The difficulty with this site is that it is greasy and charged at once. Leucines and the flat faces of aromatic side chains call for a snug, water-shedding partner, yet lysines, an arginine and several polar groups sit right beside them. A binder that is oily everywhere leaves those polar groups unsatisfied, and one that is polar everywhere gives up the packing. The target is a response regulator from an Anaerolineae bacterium, a member of a family of bacterial signalling proteins typically switched by phosphorylation. The binder is a small helical protein of 92 residues. All the structures and outcomes described here were computed by a model, and no experiment has checked them.

Target sequence: MAFFIMHSSMMGFNQAITSNPAVLYNNEASMPTTILIIEDHLYLSLTLKRWLETKFPNCHVIEAAHGKEAIALAQHNEPNVIIVDIGPLGAEGPRLVELLKAFLPSIPIVALANYDSETSRTRVIGSGASAYIEKNTITSKLQPTVARLLASAI

Starting binder sequence: MRREEEFLDDVLEELRERRIENREDRRELERMVYDFILFLILLEILEEIAKDSGAANSDELEELKDKVFQKLVSAKNAIERFLRRVRRRERR

Co-folded model of the target and the binder:
Amino acid sequence: MAFFIMHSSMMGFNQAITSNPAVLYNNEASMPTTILIIEDHLYLSLTLKRWLETKFPNCHVIEAAHGKEAIALAQHNEPNVIIVDIGPLGAEGPRLVELLKAFLPSIPIVALANYDSETSRTRVIGSGASAYIEKNTITSKLQPTVARLLASAI
Amino acid sequence: MRREEEFLDDVLEELRERRIENREDRRELERMVYDFILFLILLEILEEIAKDSGAANSDELEELKDKVFQKLVSAKNAIERFLRRVRRRERR
């Protein structure tokens, strides 16, 4: 009946209260810090989610495929950081960032761009993004950027 | 992933040296190369997850790595087929 979830056989394990993902799902102590990923590429979305959950084990990571879905999720879930892949969007990338800031002005936005993007860093930052990261630097730059933005939230 | 990185270097050299004369063919190759690089990056990230968590050798993680690797191989094969077609066209 219970399959792939941590089982009740772990109940005698005292550290399960603090470092166990099942304890975090309980939400008794506080609302979880939430990261929203906007990414329409299935494998990139899944991989980023797993990676961010590994790097930020106390964060809840939620996913949206496109901007309209993302705004609805963000208004309902109040994420602390938004990560948006603008690489596929070309010139429409800055426009999506502007739209997100218009609806979600208090939430910092990290824009992911292709390493050979047509969209300039200056335009994306000018549209309201808090950070601009080329995808070929995700493994070195994304975690410290998200950590900085989460730490500076007031 | 040495072999895939060497393949990438070879294809990038084709683009940089303008060995493909047709502009639309160059743009198509660029798109295919972006997909290939994306899957390389994804494998790099998945390997880091496995290294960091100690419990990251779960069946779910290994299945995802296998799927991403299959996509990488598929992207490589698509590039190779494309290059063979382009080279035949430009010889005529």

On the target, the site is built mainly from one helix, carrying Tyr43, Leu44, Thr47, Leu48, Arg50, Trp51, Thr54 and Lys55. Around it lie the loop residues His41, Asn114, Tyr115, Lys135 and Asn136, and then Ile138 and Thr139 at the start of another helix. The binder meets this surface mostly with its helix 2. In the starting model, the binder's Leu42 packed on Tyr43, Leu44 and Thr47, its Ile45 and Ile49 reached Trp51, and its Glu48 and Asp52 both formed salt bridges with Lys55. Helix 3 added contacts to Tyr43.

The first mutant was E48Q, in the middle of the binder's helix 2. Computed binding was about level with the start, so the starting design was kept. Glu48 had hydrogen-bonded to the target's Trp51 and paired with Lys55. Gln48 only grazed Trp51 and Thr139. Glutamine is about the same size but has no charge, which probably explains the lost salt bridge; the score hardly registered the loss.

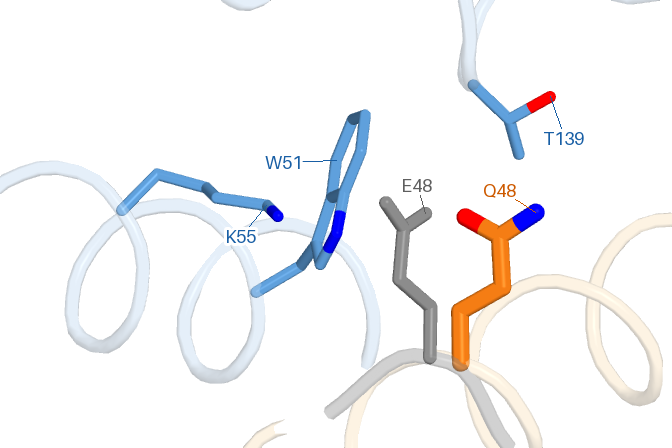
E48Q on the binder, with the old side chain in gray, the new one in orange and the target's Trp51, Lys55 and Thr139 in blue. These views use one predicted model apiece and draw its polar contacts as dashes; a bond that most other predictions lack is treated as absent in the text.

Next came I49E, one position along the same helix. This mutant was inferior by the score, and the starting design stayed in place. Ile49 had packed on the target's Arg50 and Trp51. With Glu49 the model no longer settled on a pose it trusted, so the new contacts can't be read. A likely reason is that a charged side chain is costly to bury against the face of a tryptophan, even with an arginine nearby.

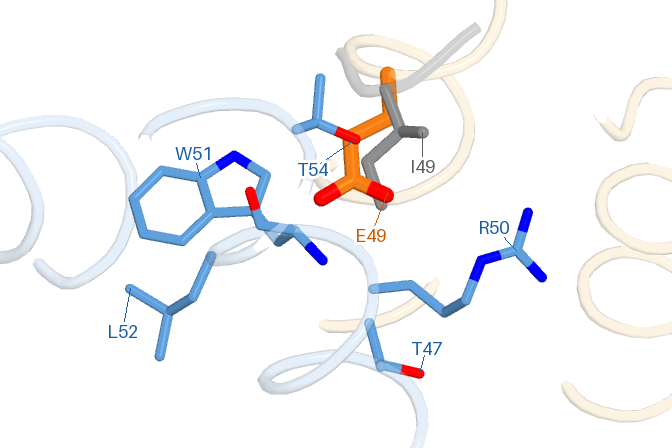
I49E on the binder, laid onto the earlier design's pose, near the target's Thr47, Arg50, Trp51, Leu52 and Thr54.

The mutant V33E changed a residue near the beginning of helix 2. Its computed binding went down, and the starting design was still the one to beat. Val33 had made no lasting contact with the target, and the model lost confidence in the whole arrangement once Glu33 was there. The contacts don't account for this result.

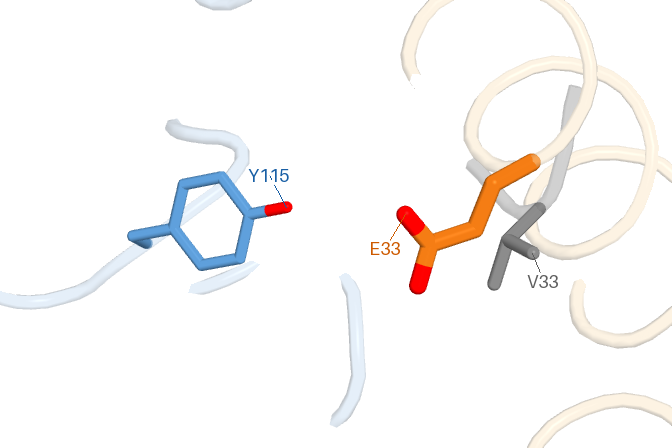
V33E on the binder, with the target's Tyr115 nearby.

I41T came next, on the stretch of helix 2 that faces the target's loop around Asn136. It was far superior by the score and became the best design so far. Ile41 had packed on Asn136, while Thr41 packed on Lys135. The binder also moved: its Ile37 exchanged Tyr115 for Asn114, Ile45 gained Leu48, and Glu48 now packed on Trp51, while Tyr34 let go of Asp116 and Phe39 let go of His41. Threonine is smaller and more polar than isoleucine, which may suit a spot beside a lysine, though the shift in pose makes it hard to say how much of the gain came from that one contact.

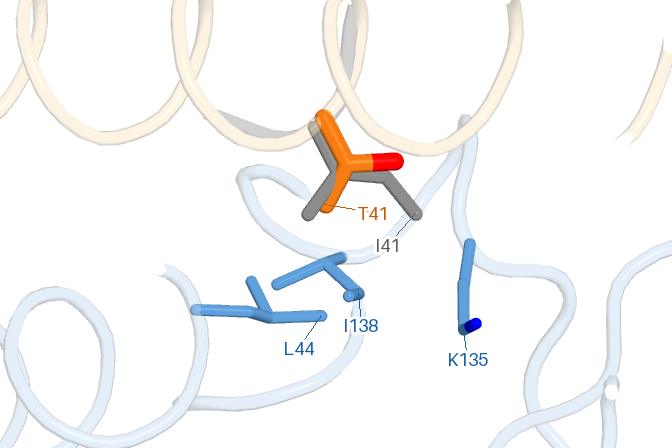
I41T on the binder, with the old binder laid onto the new pose, near the target's Leu44, Lys135 and Ile138.

The double mutant E48N + E60H paired a second change at position 48 with one on helix 3. Its computed binding was no different to speak of, and the I41T design was retained. Asn48 still packed on the target's Trp51 and Thr139 and added hydrogen bonds to Trp51 and Lys55. His60 lost the contact that Glu60 had made with Ala16. The new hydrogen bonds may have been offset by something lost, but with two changes made together that can't be settled.

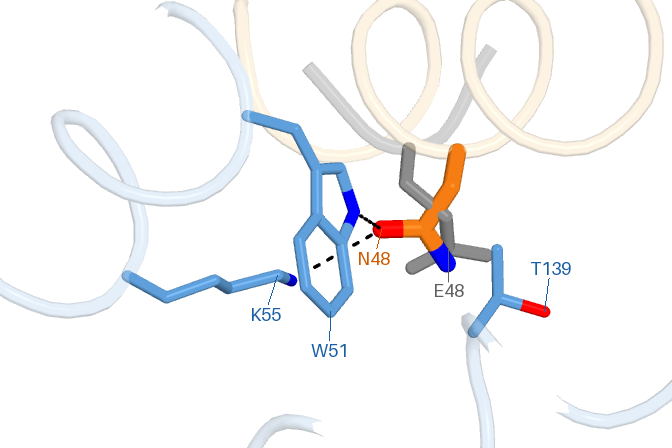
E48N on the binder, beside the target's Trp51, Lys55 and Thr139.

Another pair followed, L42P + E48W, both on helix 2. Computed binding fell a long way, so the best design so far was unchanged. On paper the contacts looked healthy: Pro42 still touched Tyr43, Leu44 and Thr47, and Trp48 packed on Trp51, Lys55 and Thr139. Elsewhere, Leu38 lost Leu44 and Asp52 lost Thr54. Proline fits poorly in the middle of a helix, which may be part of the trouble, but this mutant alone can't divide the blame between the two changes.

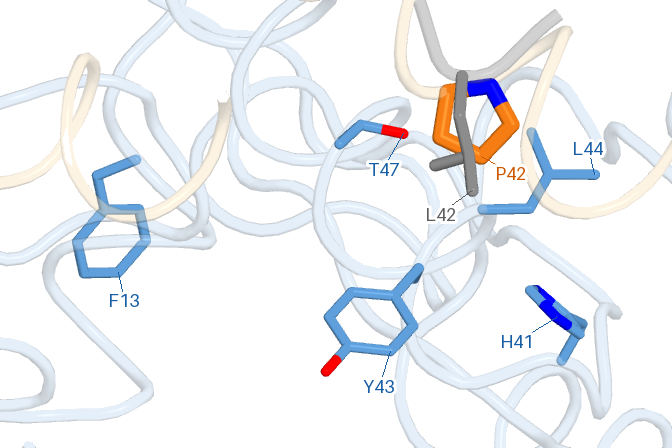
L42P on the binder, near the target's Phe13, His41, Tyr43, Leu44 and Thr47.

E60F put an aromatic ring on helix 3. The score barely moved, and the best design so far was kept. Glu60 had rested against the target's Ala16, and Phe60 held no lasting contact at all. A contact that can vanish without a visible cost was probably contributing little.

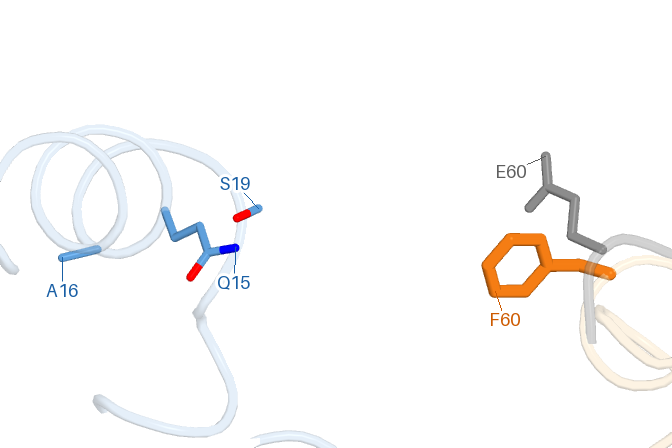
E60F on the binder, with the target's Gln15, Ala16 and Ser19 nearby.

The mutant L42G returned to position 42, this time with nothing else altered. It was far inferior by the score, and the best design so far held its place. Leu42 had covered Tyr43, Leu44 and Thr47 on the target; Gly42 touched none of them. The pose shifted, and the binder's Val68 picked up Tyr43. The likely reason is simple: glycine has no side chain with which to fill the space leucine had occupied.

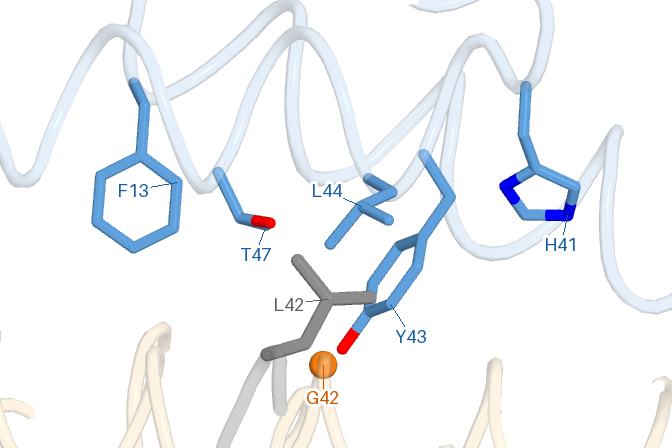
L42G on the binder, facing the target's Phe13, His41, Tyr43, Leu44 and Thr47.

With L15Y the change moved to helix 1. Computed binding held steady, and the best design so far was not replaced. Neither Leu15 nor Tyr15 kept any lasting contact with the target, so the larger ring had no clear partner there.

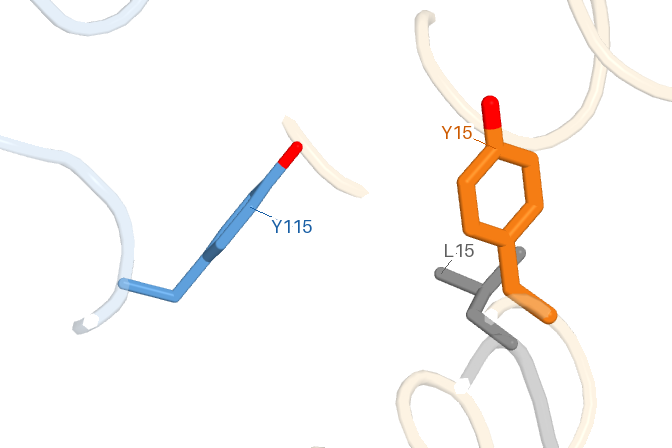
L15Y on the binder, with the target's Tyr115 the closest residue drawn.

L38H altered a helix 2 residue that sits over the target's His41 and Leu44. The mutant was inferior by the score, and Leu38 was kept. His38 still packed on both residues and even gained a hydrogen bond to His41, while the pose shifted. Histidine is more polar than leucine, so it was probably a poorer match for Leu44, and the added hydrogen bond did not make up the difference.

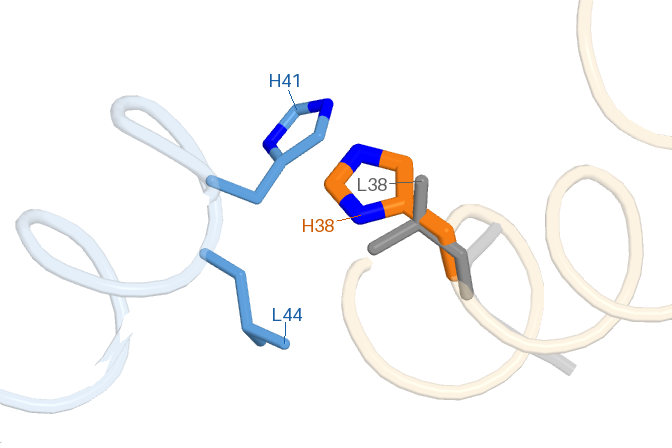
L38H on the binder, against the target's His41 and Leu44.

In E44Q + A78K, the first change lay on helix 2 and the second far along helix 3. Computed binding went up, and this double mutant became the best design so far. Glu44 had only brushed the target's Asn136 and Thr139; Gln44 touched those two just as lightly, plus Lys135. Residue 78 met nothing on the target before or after. The contacts are too slight to explain the gain, and since the changes were never tried apart, neither can claim it.

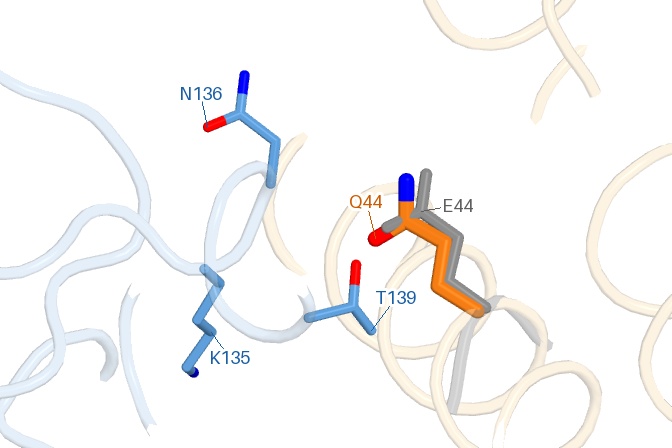
E44Q on the binder, near the target's Lys135, Asn136 and Thr139.

R85D reversed a charge near the end of helix 3. The result was a tie within the model's resolution, and the best design so far was carried on. Neither Arg85 nor Asp85 had a steady partner on the target, which fits the flat outcome.

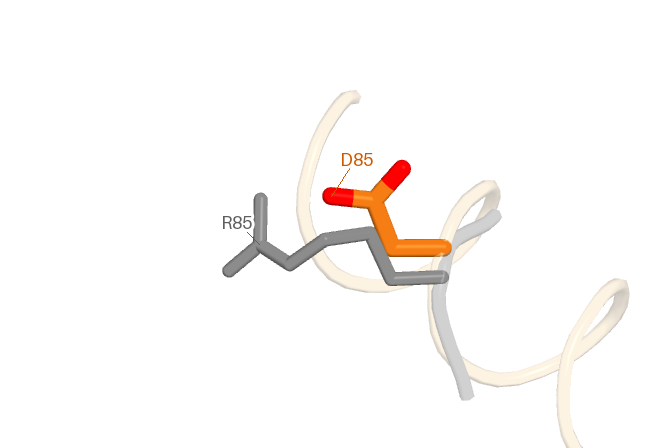
R85D on the binder, at a spot with no target residue close enough to draw.

Two arginines arrived together in A56R + S58R, on the loop between helices 2 and 3. Computed binding was again roughly equal, so the loop stayed as it was. None of the old or new side chains held a lasting contact with the target, although the pose shifted somewhat. The extra positive charge seems to have found nothing to pair with.

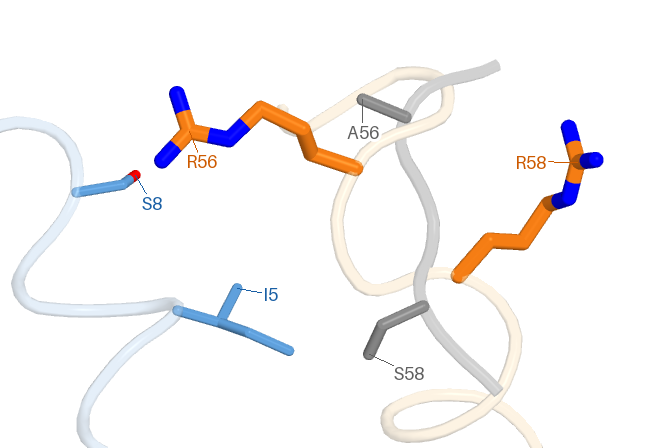
A56R and S58R on the binder, with the old binder laid onto the new pose, near the target's Ile5 and Ser8.

L42F tested a third replacement at position 42. The mutant was inferior by the score, and leucine stayed. Phe42 kept Tyr43 and Thr47, lost Leu44, and reached Met6 and Met10 instead. The pose shifted, bringing new contacts from the binder's Leu46, Glu60 and Leu64 to the target's Phe13, Gly12 and Ser9. Phenylalanine is bulkier than leucine and probably could not sit in the same place. More contacts did not mean better predicted binding.

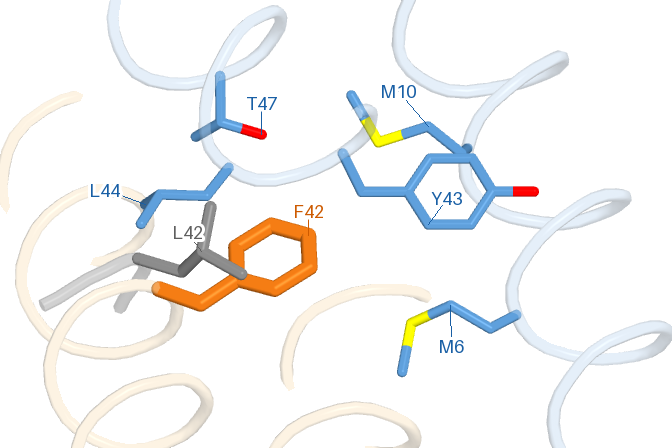
L42F on the binder, among the target's Met6, Met10, Tyr43, Leu44 and Thr47.

S53F placed a large ring at the end of helix 2. Computed binding was much the same, and the best design so far went forward without it. Ser53 had touched nothing on the target, whereas Phe53 packed on Ile17, Thr18 and Ser19 as the pose shifted. Why this new packing brought no gain is not clear from the contacts.

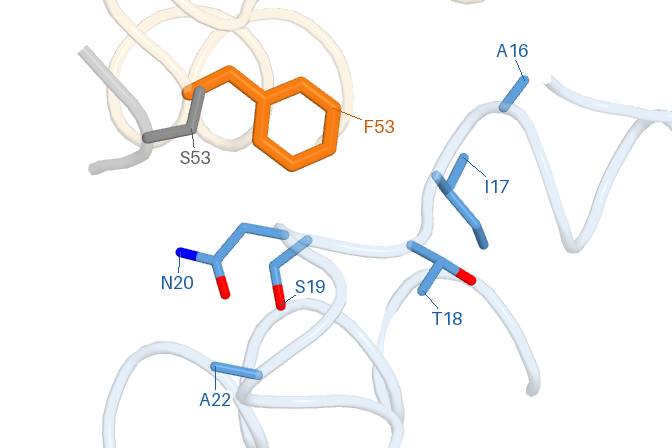
S53F on the binder, near the target's Ala16, Ile17, Thr18, Ser19, Asn20 and Ala22.

K67R exchanged one positive side chain for another on helix 3. It scored on a par with its parent, and Lys67 was kept. In this pose neither version held a steady contact with the target, though the binder shifted a little. With charge preserved and no partner in reach, a flat result is unsurprising.

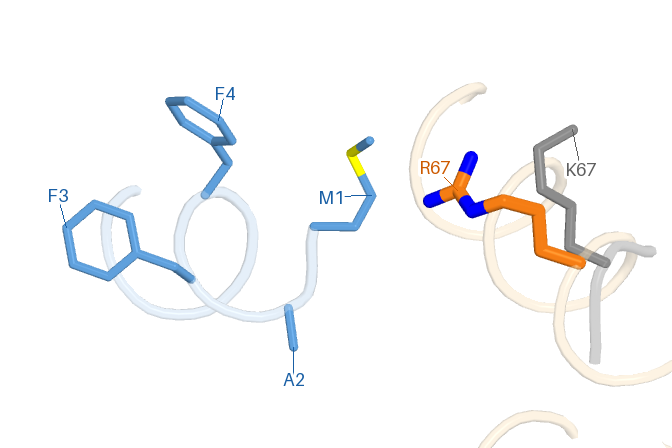
K67R on the binder, with the target's Met1, Ala2, Phe3 and Phe4 nearby.

L64E, also on helix 3, swapped a greasy side chain for an acid. This mutant was superior by the score and became the best design so far. Leu64 had packed on the target's Ile5. Glu64 instead formed a hydrogen bond with Tyr43 and a salt bridge with Arg50, and the pose shifted. The likely reason is charge: an acid here can pair with the target's arginine, which leucine cannot do.

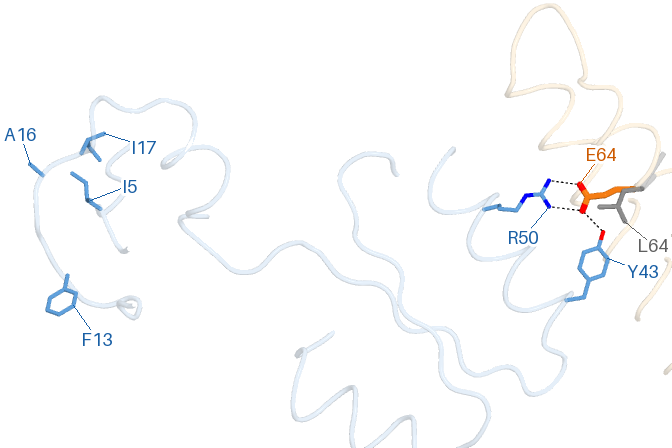
L64E on the binder, near the target's Ile5, Phe13, Ala16, Ile17, Tyr43 and Arg50.

That design, carrying I41T, E44Q, A78K and L64E, is the overall best, and its predicted binding is far better than the start's.

Final binder sequence: MRREEEFLDDVLEELRERRIENREDRRELERMVYDFILFLTLLQILEEIAKDSGAANSDELEEEKDKVFQKLVSAKNKIERFLRRVRRRERR

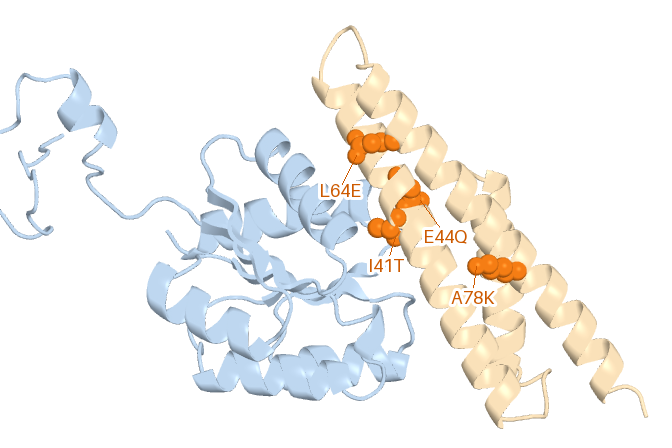
The whole final complex, with the target in pale blue, the binder in pale orange and the side chains that differ from the start as orange spheres.

What the predictions favor for this target is a greasy ridge with polar flanks. The ridge is the binder's helix 2. Position 42 matters most clearly: leucine, packed on Tyr43, Leu44 and Thr47, outscored glycine and phenylalanine, and proline also failed, though alongside a second change. Position 38 favors leucine over histidine beside His41 and Leu44, and position 49 favors isoleucine over glutamate against Arg50 and Trp51. Ile45, which packs on Thr47, Leu48, Trp51 and Ile138, belongs to the same ridge but was never varied.

Around the ridge, polar side chains do well where they have a partner. Threonine at 41, by Lys135 and Ile138, was preferred to isoleucine, and glutamate at 64, paired with Tyr43 and Arg50, was preferred to leucine. Asp52 keeps a modelled salt bridge with Lys55, though it too went untested. Position 48 is more forgiving: glutamine matched glutamate, as did asparagine in a double mutant, while tryptophan appeared only beside the proline and can't be judged. Glutamine at 44 came with lysine at 78, so its own worth remains open.

The predictions warn against an acid at position 49, within the greasy ridge, and at 33, where the cause is unclear. They also suggest spending little effort on positions 15, 56, 58, 60, 67 and 85, where changes scarcely registered, or on adding bulk at 53, where new contacts brought no predicted gain.